The target, the HicB-like antitoxin domain of a bacterial toxin-antitoxin system: MKNNSKQIYNYTVILEKEADGGYHAFCPVLKGCHSQGDSFEEAIENITEAIELYIESLRADNQSIPKEDLIVKPLSILA

The starting binder, a nanobody: DVQLVESGGGLVQPGGSLRLSCAASESFSKTRPAAWYRQGPGEQRELVAVIFTGDFIKYADSVKGRFTISRDNAKNMVYLLMSNLRPEDTAVYYCNRKRGSPWGQGTQVTVSS

Structure prediction before any mutation:
Amino acid sequence: MKNNSKQIYNYTVILEKEADGGYHAFCPVLKGCHSQGDSFEEAIENITEAIELYIESLRADNQSIPKEDLIVKPLSILA
Amino acid sequence: DVQLVESGGGLVQPGGSLRLSCAASESFSKTRPAAWYRQGPGEQRELVAVIFTGDFIKYADSVKGRFTISRDNAKNMVYLLMSNLRPEDTAVYYCNRKRGSPWGQGTQVTVSS
């Protein structure tokens, strides 16, 4: 019997405002995992779906699912 | 929500080719991945190919080198070109943008020796 238990994966996503409105979103540790939305909430929903599909594609390709080893540090620079 | 309709399935001999099409009812182009899944007899539905924003592409190991996913955002179309088909590729093929969305009727591909 095939074991299909689900796991929780924690990934950081970055949203960038676009010039025409809306947001581009991506997951830094999953190369190529990008999405877009017309609102913040839509962009979050869309990148969540993209991450789920990305993980599913990694399993379908018999690849390990990357663990996030990422630090995000805002810096304040006087210039 | 976007409605997706699969077409292009049929009966084909081993080694043959087919191109599946997935038509969206409205603009699909804004930044969602598109995916093809398949379900063979007595099997669970499995991911076959996915195309992400910026045309980053991933394939299941079982179809690498034989299948090509592509899309035409101007026409709201996603394609799956299947080459060198094997009996094991026999399945109903579905396109979707996420596993949780309603599935369409799919399109049957039968590879018969």

The site combined a helical face of the target, from Asn46 to Asp61, with a strand bearing His34, Ser35 and Gln36 and a loop bearing Lys31 and Gly32. Along the helix, the target's Ala50, Leu53 and Tyr54 formed a hydrophobic patch flanked by Glu49 and Glu56. Residues are numbered sequentially along each chain, not by an antibody scheme. All structures and outcomes here were predicted by a model, and none was measured.

## Mutant 1: R32W, F52Y and Y59H

In the starting binder, Arg32 hydrogen-bonded to the target's Asn46, Phe52 lay against its Tyr54, and Tyr59 grazed its Asp61. Replacing all three gave an inferior score. Trp32 found no steady partner, while Tyr52 packed against the target's Cys33 and Tyr54 and bonded to the latter's backbone. The binder's Thr53 lost its backbone bond to target His34, but no single cause could be isolated.

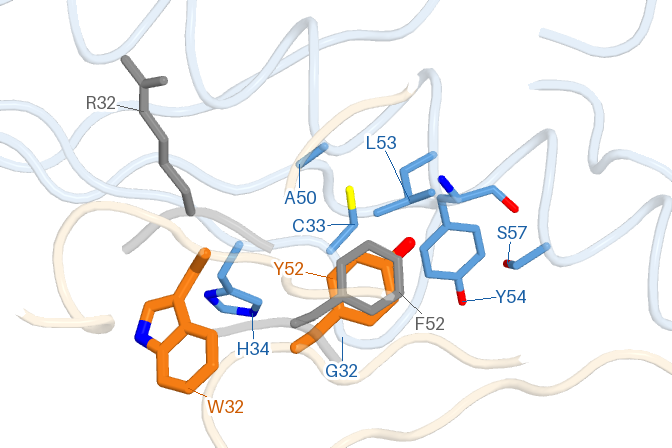
F52Y and R32W, with old side chains in gray, new ones in orange and target residues, including Cys33, His34 and Tyr54, in blue. Dashes in these pictures mark polar contacts in a single prediction; some don't hold up in repeat predictions, and the text doesn't count them.

## Mutant 2: R32E, P33A and K98V

Besides Arg32, this mutant replaced Pro33, which rested on the target's Ala50 and Leu53, and Lys98, which formed a salt bridge with its Glu49. The score was essentially unchanged. Glu32 made no lasting contact, Ala33 only brushed Leu53, and Val98 packed against Glu49. The lost polar bonds were apparently dispensable.

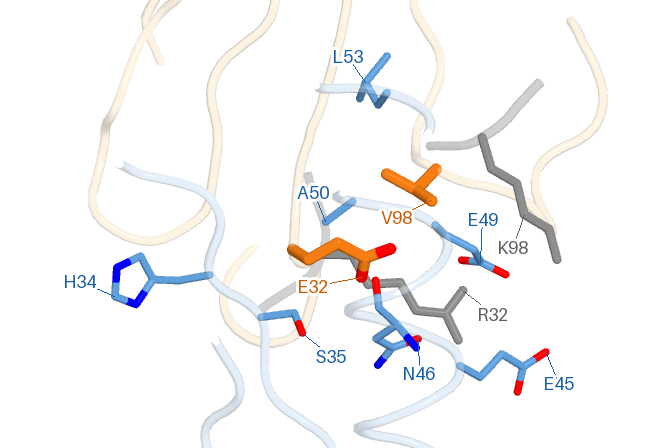
K98V and R32E near the target's Asn46, Glu49 and Leu53.

## Mutant 3: R99L

Arg99, in CDR3, formed a salt bridge with the target's Glu56. With leucine there, the binder scored about level with the current lead. Leu99 lay against the target's Glu49, Glu52 and Leu53, and this nonpolar packing may have compensated for the lost charge pair.

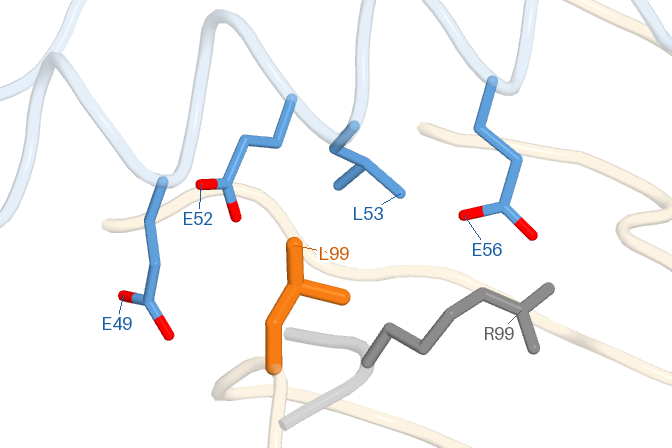
R99L beside the target's Glu49, Glu52, Leu53 and Glu56.

## Mutant 4: F52V, K58H and R99E

Phe52, Lys58 and Arg99 met the target's Tyr54, Ser57 and Glu56, respectively. By the score, the mutant was inferior. Val52 touched the target's Cys33 and Ala50 instead of Tyr54, and His58 reached its Ser57 and Asp61. Glu99 set a negative charge beside Glu56. Either repulsion or the lost aromatic contact could have contributed.

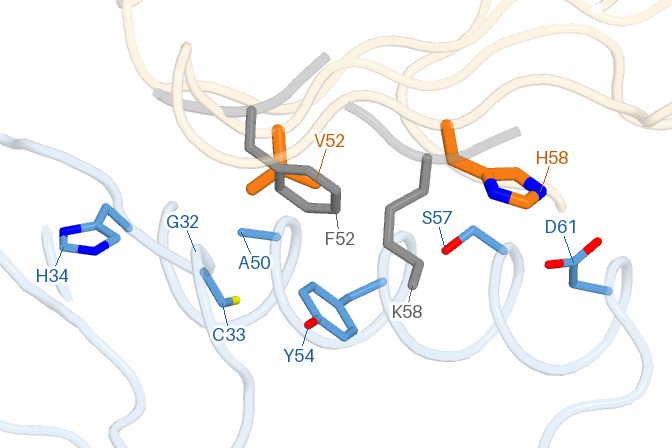
F52V and K58H near the target's Cys33, Ala50, Tyr54, Ser57 and Asp61.

## Mutant 5: P33K

Pro33 sat on the target's Ala50 and Leu53. Lysine left the score much as it was. It kept the Leu53 contact and paired with the target's Glu49, while the binder's Lys98 let go of that glutamate. One salt bridge seemed simply to have replaced another.

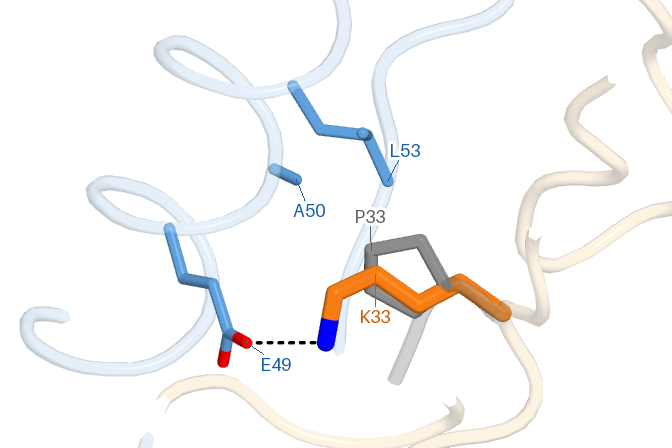
P33K with the target's Glu49, Ala50 and Leu53.

## Mutant 6: K30P

Lys30, in CDR1, formed a salt bridge with the target's Asp38. The proline mutant was neither superior nor inferior. Pro30 had no steady contact, and the bridge from binder Lys98 to target Glu49 also vanished. Exposed charge pairs often contribute little, because water competes for both partners.

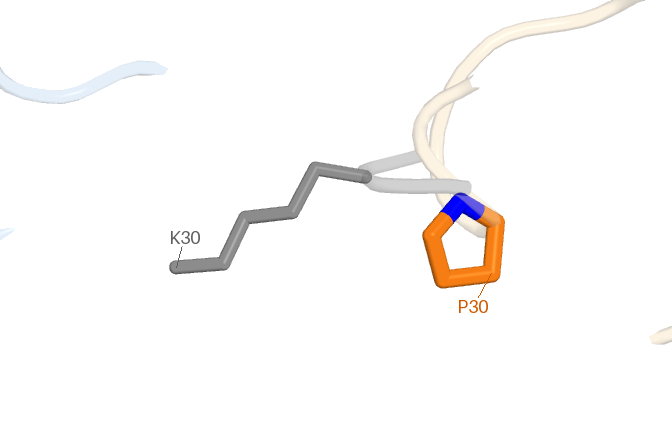
K30P, with the old binder laid onto the new pose and no target residue close enough to draw.

## Mutant 7: K58Y

Lys58 leaned on the target's Ser57. Tyrosine proved inferior by the score. Its ring touched the target's Ser57, Ala60 and Asp61, but the binder's Asp61 lost its backbone bond to target Ala60, and its Pro33 left target Leu53. A rigid ring may have displaced neighboring contacts.

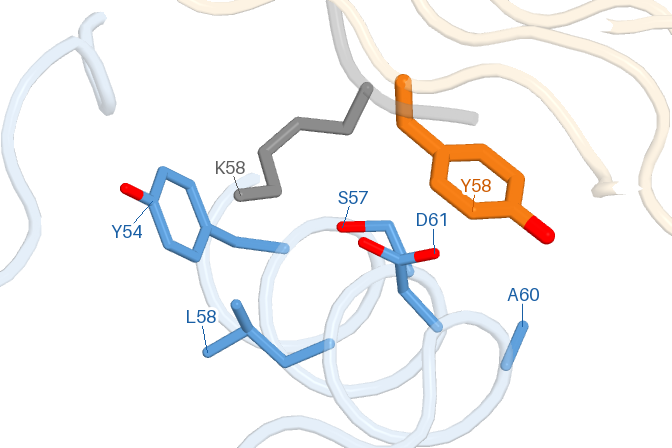
K58Y against the target's Ser57, Ala60 and Asp61.

## Mutant 8: T31N

Thr31 packed against Gln36 on the target's strand. Asparagine made no appreciable difference to the score. A hydrogen bond involving backbone atoms, made with the target's Ser35, took the place of the packing in what looked like an even exchange.

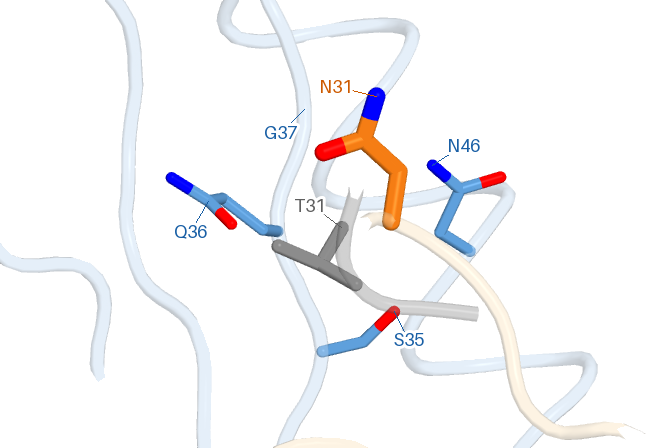
T31N beside the target's Ser35 and Gln36.

## Mutant 9: K58R

Lys58, with its contact to the target's Ser57, was changed to arginine. This mutant was superior by the score and became the current lead. Arg58 packed along the target's Tyr54, Ser57 and Leu58, hydrogen-bonded to Ser57 and formed a salt bridge with the target's Asp61. A flexible stem ending in a broad, charged group probably suited this partly hydrophobic, partly polar surface, outweighing the loss of the bond from binder Thr53 to target His34.

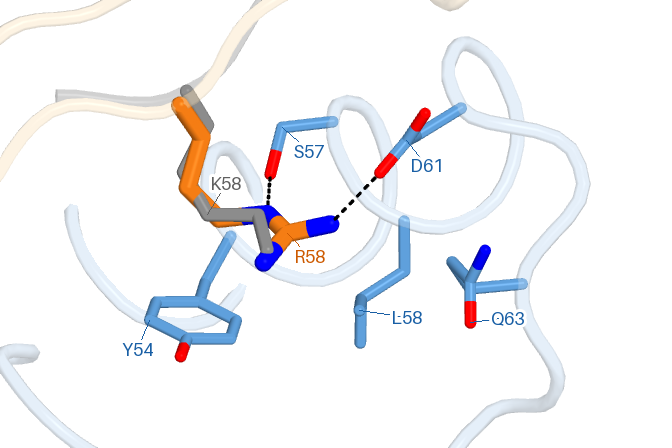
K58R among the target's Tyr54, Ser57, Leu58 and Asp61.

## Mutant 10: K30R, F52Y and Y59L

In the current lead, Lys30 grazed the target's Gln36, Phe52 covered its Cys33, Ala50 and Tyr54, and Tyr59 lightly touched its Ser57 and Asp61. The three replacements were together inferior. Arg30 bonded to the target's Gln36 and Asp38, and Tyr52 to the backbone of its Tyr54. However, the binder's Arg58 lost its salt bridge and its packing on target Ser57, which may have cost more than the new bonds supplied.

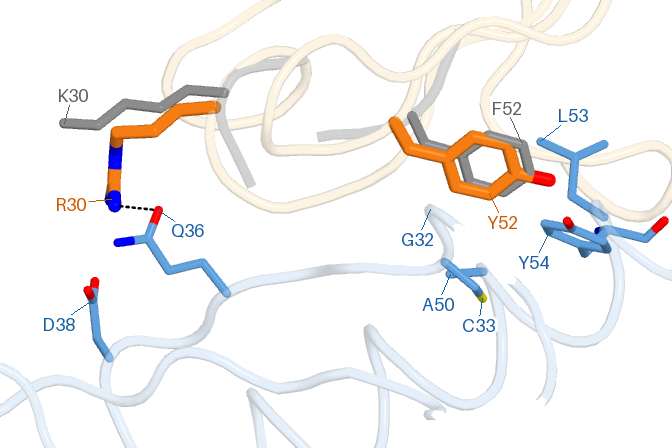
F52Y and K30R with the target's Gln36, Asp38, Ala50 and Tyr54.

## Mutant 11: F28I

Phe28 had no steady contact with the target. The score stayed about the same with isoleucine, which likewise touched nothing consistently. The bond from binder Arg32 to target Asn46 disappeared, again suggesting that it mattered little.

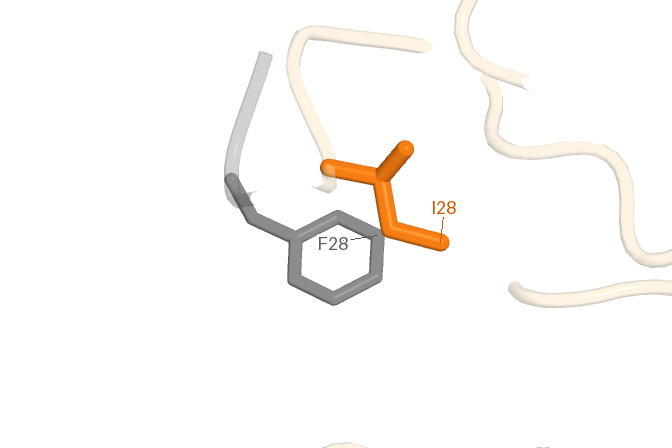
F28I, with no target residue near enough to be shown.

## Mutant 12: F52L, Y59F and R99D

Phe52 lay on the target's Cys33, Ala50 and Tyr54, Tyr59 skimmed its Ser57 and Asp61, and Arg99 paired with its Glu56. The result was inferior to the current lead. Leu52 and Phe59 kept the same partners, but Asp99 sat against the target's Glu49, and the binder's Lys98 switched from Glu49 to Glu56. An acid on this acidic face was a plausible, though unisolated, cause.

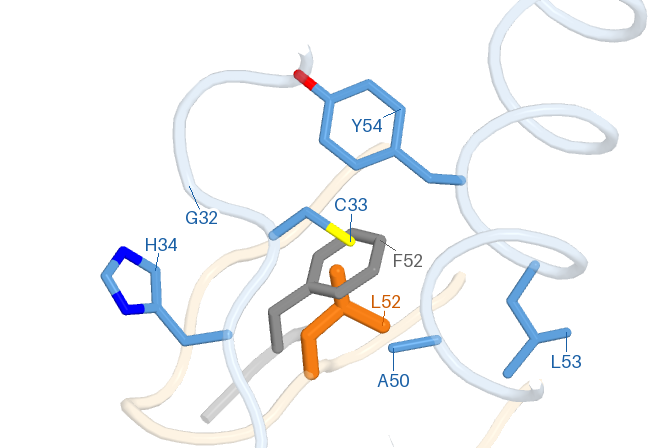
F52L near the target's Cys33, Ala50 and Tyr54.

## Mutant 13: T31I

Thr31 packed against the target's Gln36 and shared a backbone hydrogen bond with it. The isoleucine mutant scored on a par with the current lead. Ile31 kept the packing and made a backbone bond with the target's Ser35 instead, so little had changed overall.

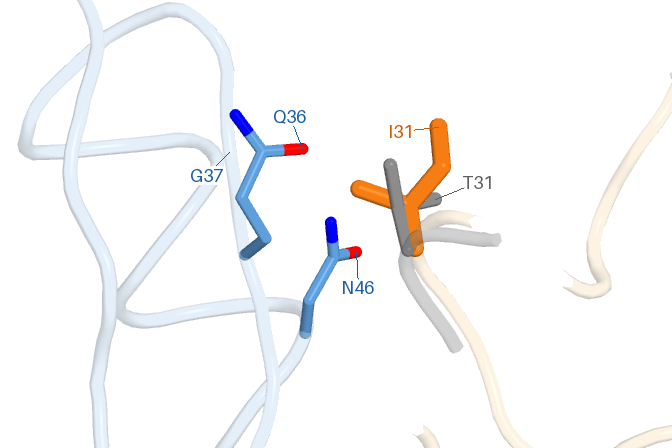
T31I beside the target's Gln36, Gly37 and Asn46.

## Mutant 14: T31I, F56V and K98A

Thr31 met the target's Gln36, Phe56 spanned its Lys31, Gly32 and Tyr54, and Lys98 paired with its Glu49. The combination earned a superior score and was carried forward as the current lead. Ile31 now lay along the target's His34, Ser35 and Gln36, Val56 kept the loop contacts, and Ala98 still touched Glu49. The binder's Thr53 gained a backbone bond to target Gly32, although its Arg58 lost the salt bridge. The smaller side chains may have let the binder settle against the strand and loop. T31I alone had been neutral, so the gain presumably needed at least one of the other replacements.

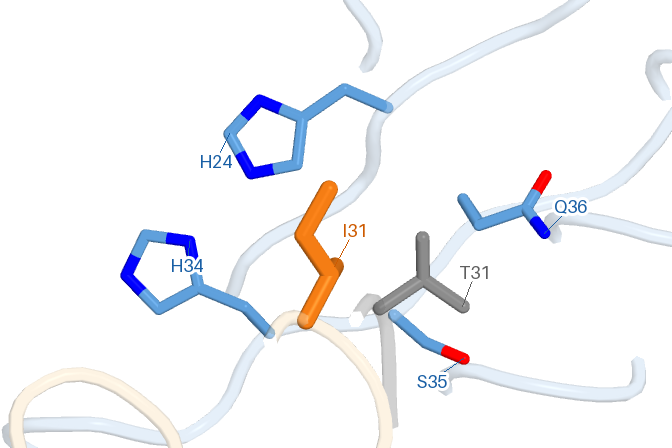
T31I by the target's His24, His34, Ser35 and Gln36, with the old binder laid onto the new pose.

## Mutant 15: R32D

Arg32 now rested against the target's Ser35 and Asn46. Reversing its charge had no clear effect on the score. Asp32 scarcely reached the target's His34, and the binder's Ile31 lost some strand contacts, while its Arg58 gained a hydrogen bond to target Tyr54. Position 32 again appeared tolerant.

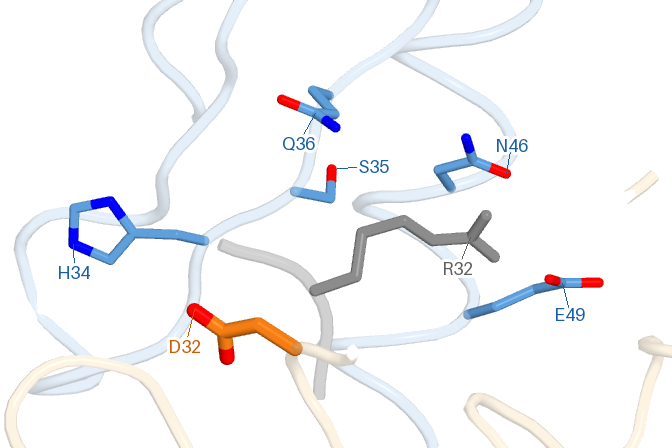
R32D near the target's His34, Ser35 and Asn46.

## Mutant 16: R99Q

Arg99 packed against the target's Glu56 and formed a salt bridge with it. The score judged glutamine inferior. Gln99 retained only a hydrogen bond to Glu56. Since leucine had been tolerated in an earlier background, the position seemed to need either a charge pair or nonpolar packing, and glutamine supplied neither.

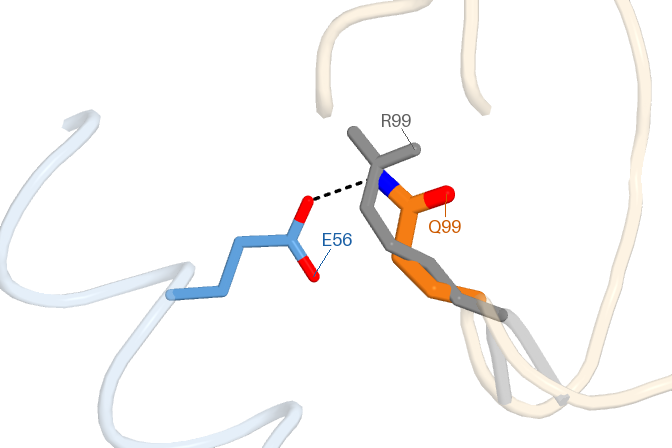
R99Q facing the target's Glu56.

## Mutant 17: T53Y

Thr53 touched the target's His34 and bonded, backbone to backbone, with its Gly32. Tyrosine was superior by the score, making this mutant the current lead. Tyr53 preserved the bond and packed against both residues. Glycine leaves the backbone exposed, and a flat ring was probably well suited to covering it and the neighboring histidine.

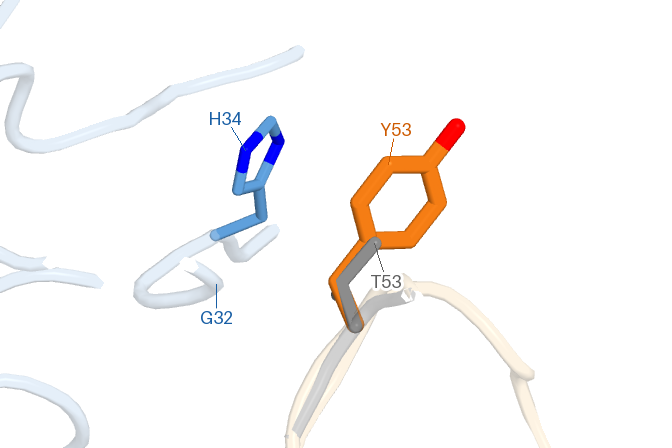
T53Y against the target's Gly32 and His34.

## Mutant 18: I31L, F52M and S101D

Ile31 lined the target's strand from His34 to Gln36, Phe52 contacted its Gly32, Leu53 and Tyr54, and Ser101 grazed its Glu49. This mutant was far inferior by the score. Leu31 touched only the target's His24 and Gln36, Met52 lost Leu53, and Asp101 had no steady partner. The binder's Arg99 also parted from target Glu56. Losses across several parts of the site probably added up.

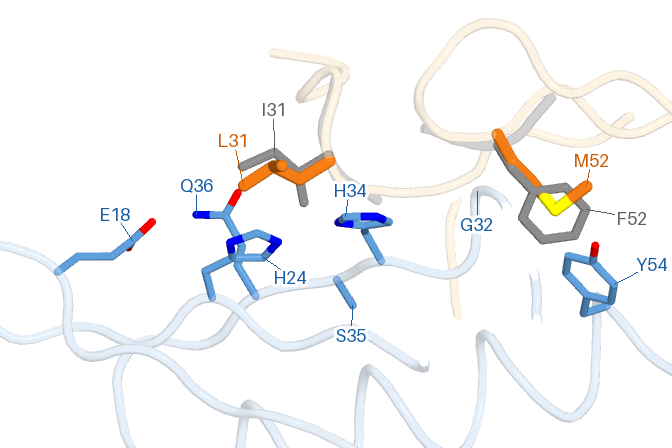
F52M and I31L with the target's His24, Gly32, Gln36 and Tyr54.

## Mutant 19: V50F, F52Q and Y53D

Val50 sat on the target's Leu53, Phe52 on its Gly32, Leu53 and Tyr54, and Tyr53 on its Gly32 and His34. Changing all three gave a greatly inferior score. Phe50 spread over the target's Leu53, Tyr54 and Ser57, while Gln52 and Asp53 hydrogen-bonded to its His34. All three binder contacts with target Gly32, from positions 52, 53 and 56, were lost. Polar side chains were likely poor substitutes for the two rings.

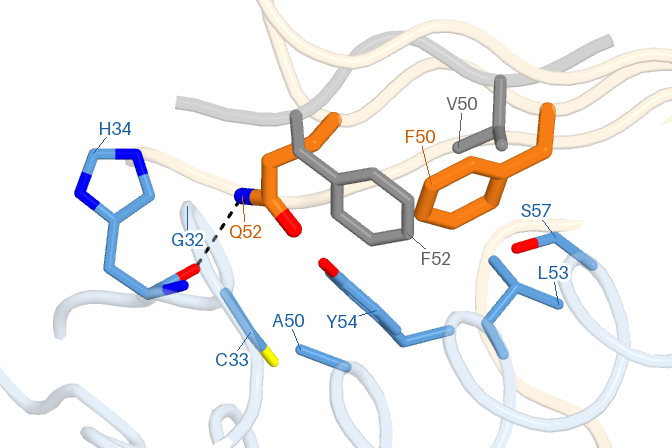
F52Q and V50F near the target's His34, Leu53, Tyr54 and Ser57.

## The resulting design

Mutant 17 was the best overall, carrying T31I, T53Y, F56V, K58R and K98A. It was far superior to the starting binder by the score, and its interface was predicted with confidence.

Its sequence: DVQLVESGGGLVQPGGSLRLSCAASESFSKIRPAAWYRQGPGEQRELVAVIFYGDVIRYADSVKGRFTISRDNAKNMVYLLMSNLRPEDTAVYYCNRARGSPWGQGTQVTVSS

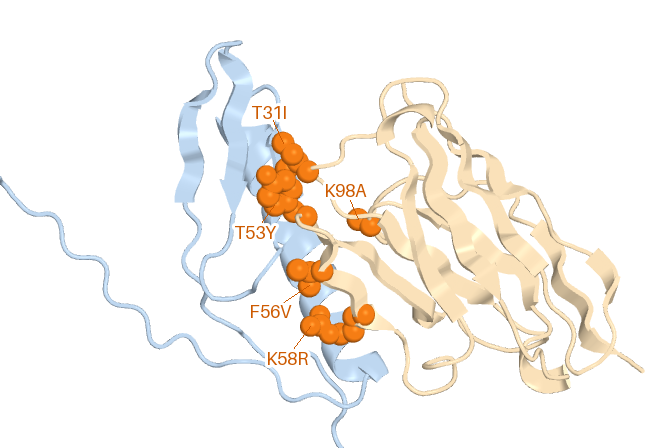
The whole final complex, with the target in pale blue, the binder in pale orange and the side chains that differ from the start as orange spheres.

The predictions favored nonpolar cover for the target's Ala50, Leu53 and Tyr54, supplied by the binder's Pro33, Ala35, Leu47, Val50 and Phe52. Every mutant that replaced Phe52 was inferior, although each carried other changes. The clearest individual preferences were arginine at binder position 58, lying along the target's Tyr54, Ser57 and Leu58, and tyrosine at 53, over its Gly32 and His34. The binder's Tyr37 and Arg99 engaged the target's Glu56, while isoleucine at 31 was favored in company with the smaller Val56 and Ala98.

The predictions argued against tyrosine at binder position 58 and glutamine at 99 and, less directly, against acids in CDR3 or polar replacements for the rings at 52 and 53. Binder positions 28, 30 and 32 tolerated change, and exchanging one peripheral polar contact for another brought no predicted benefit.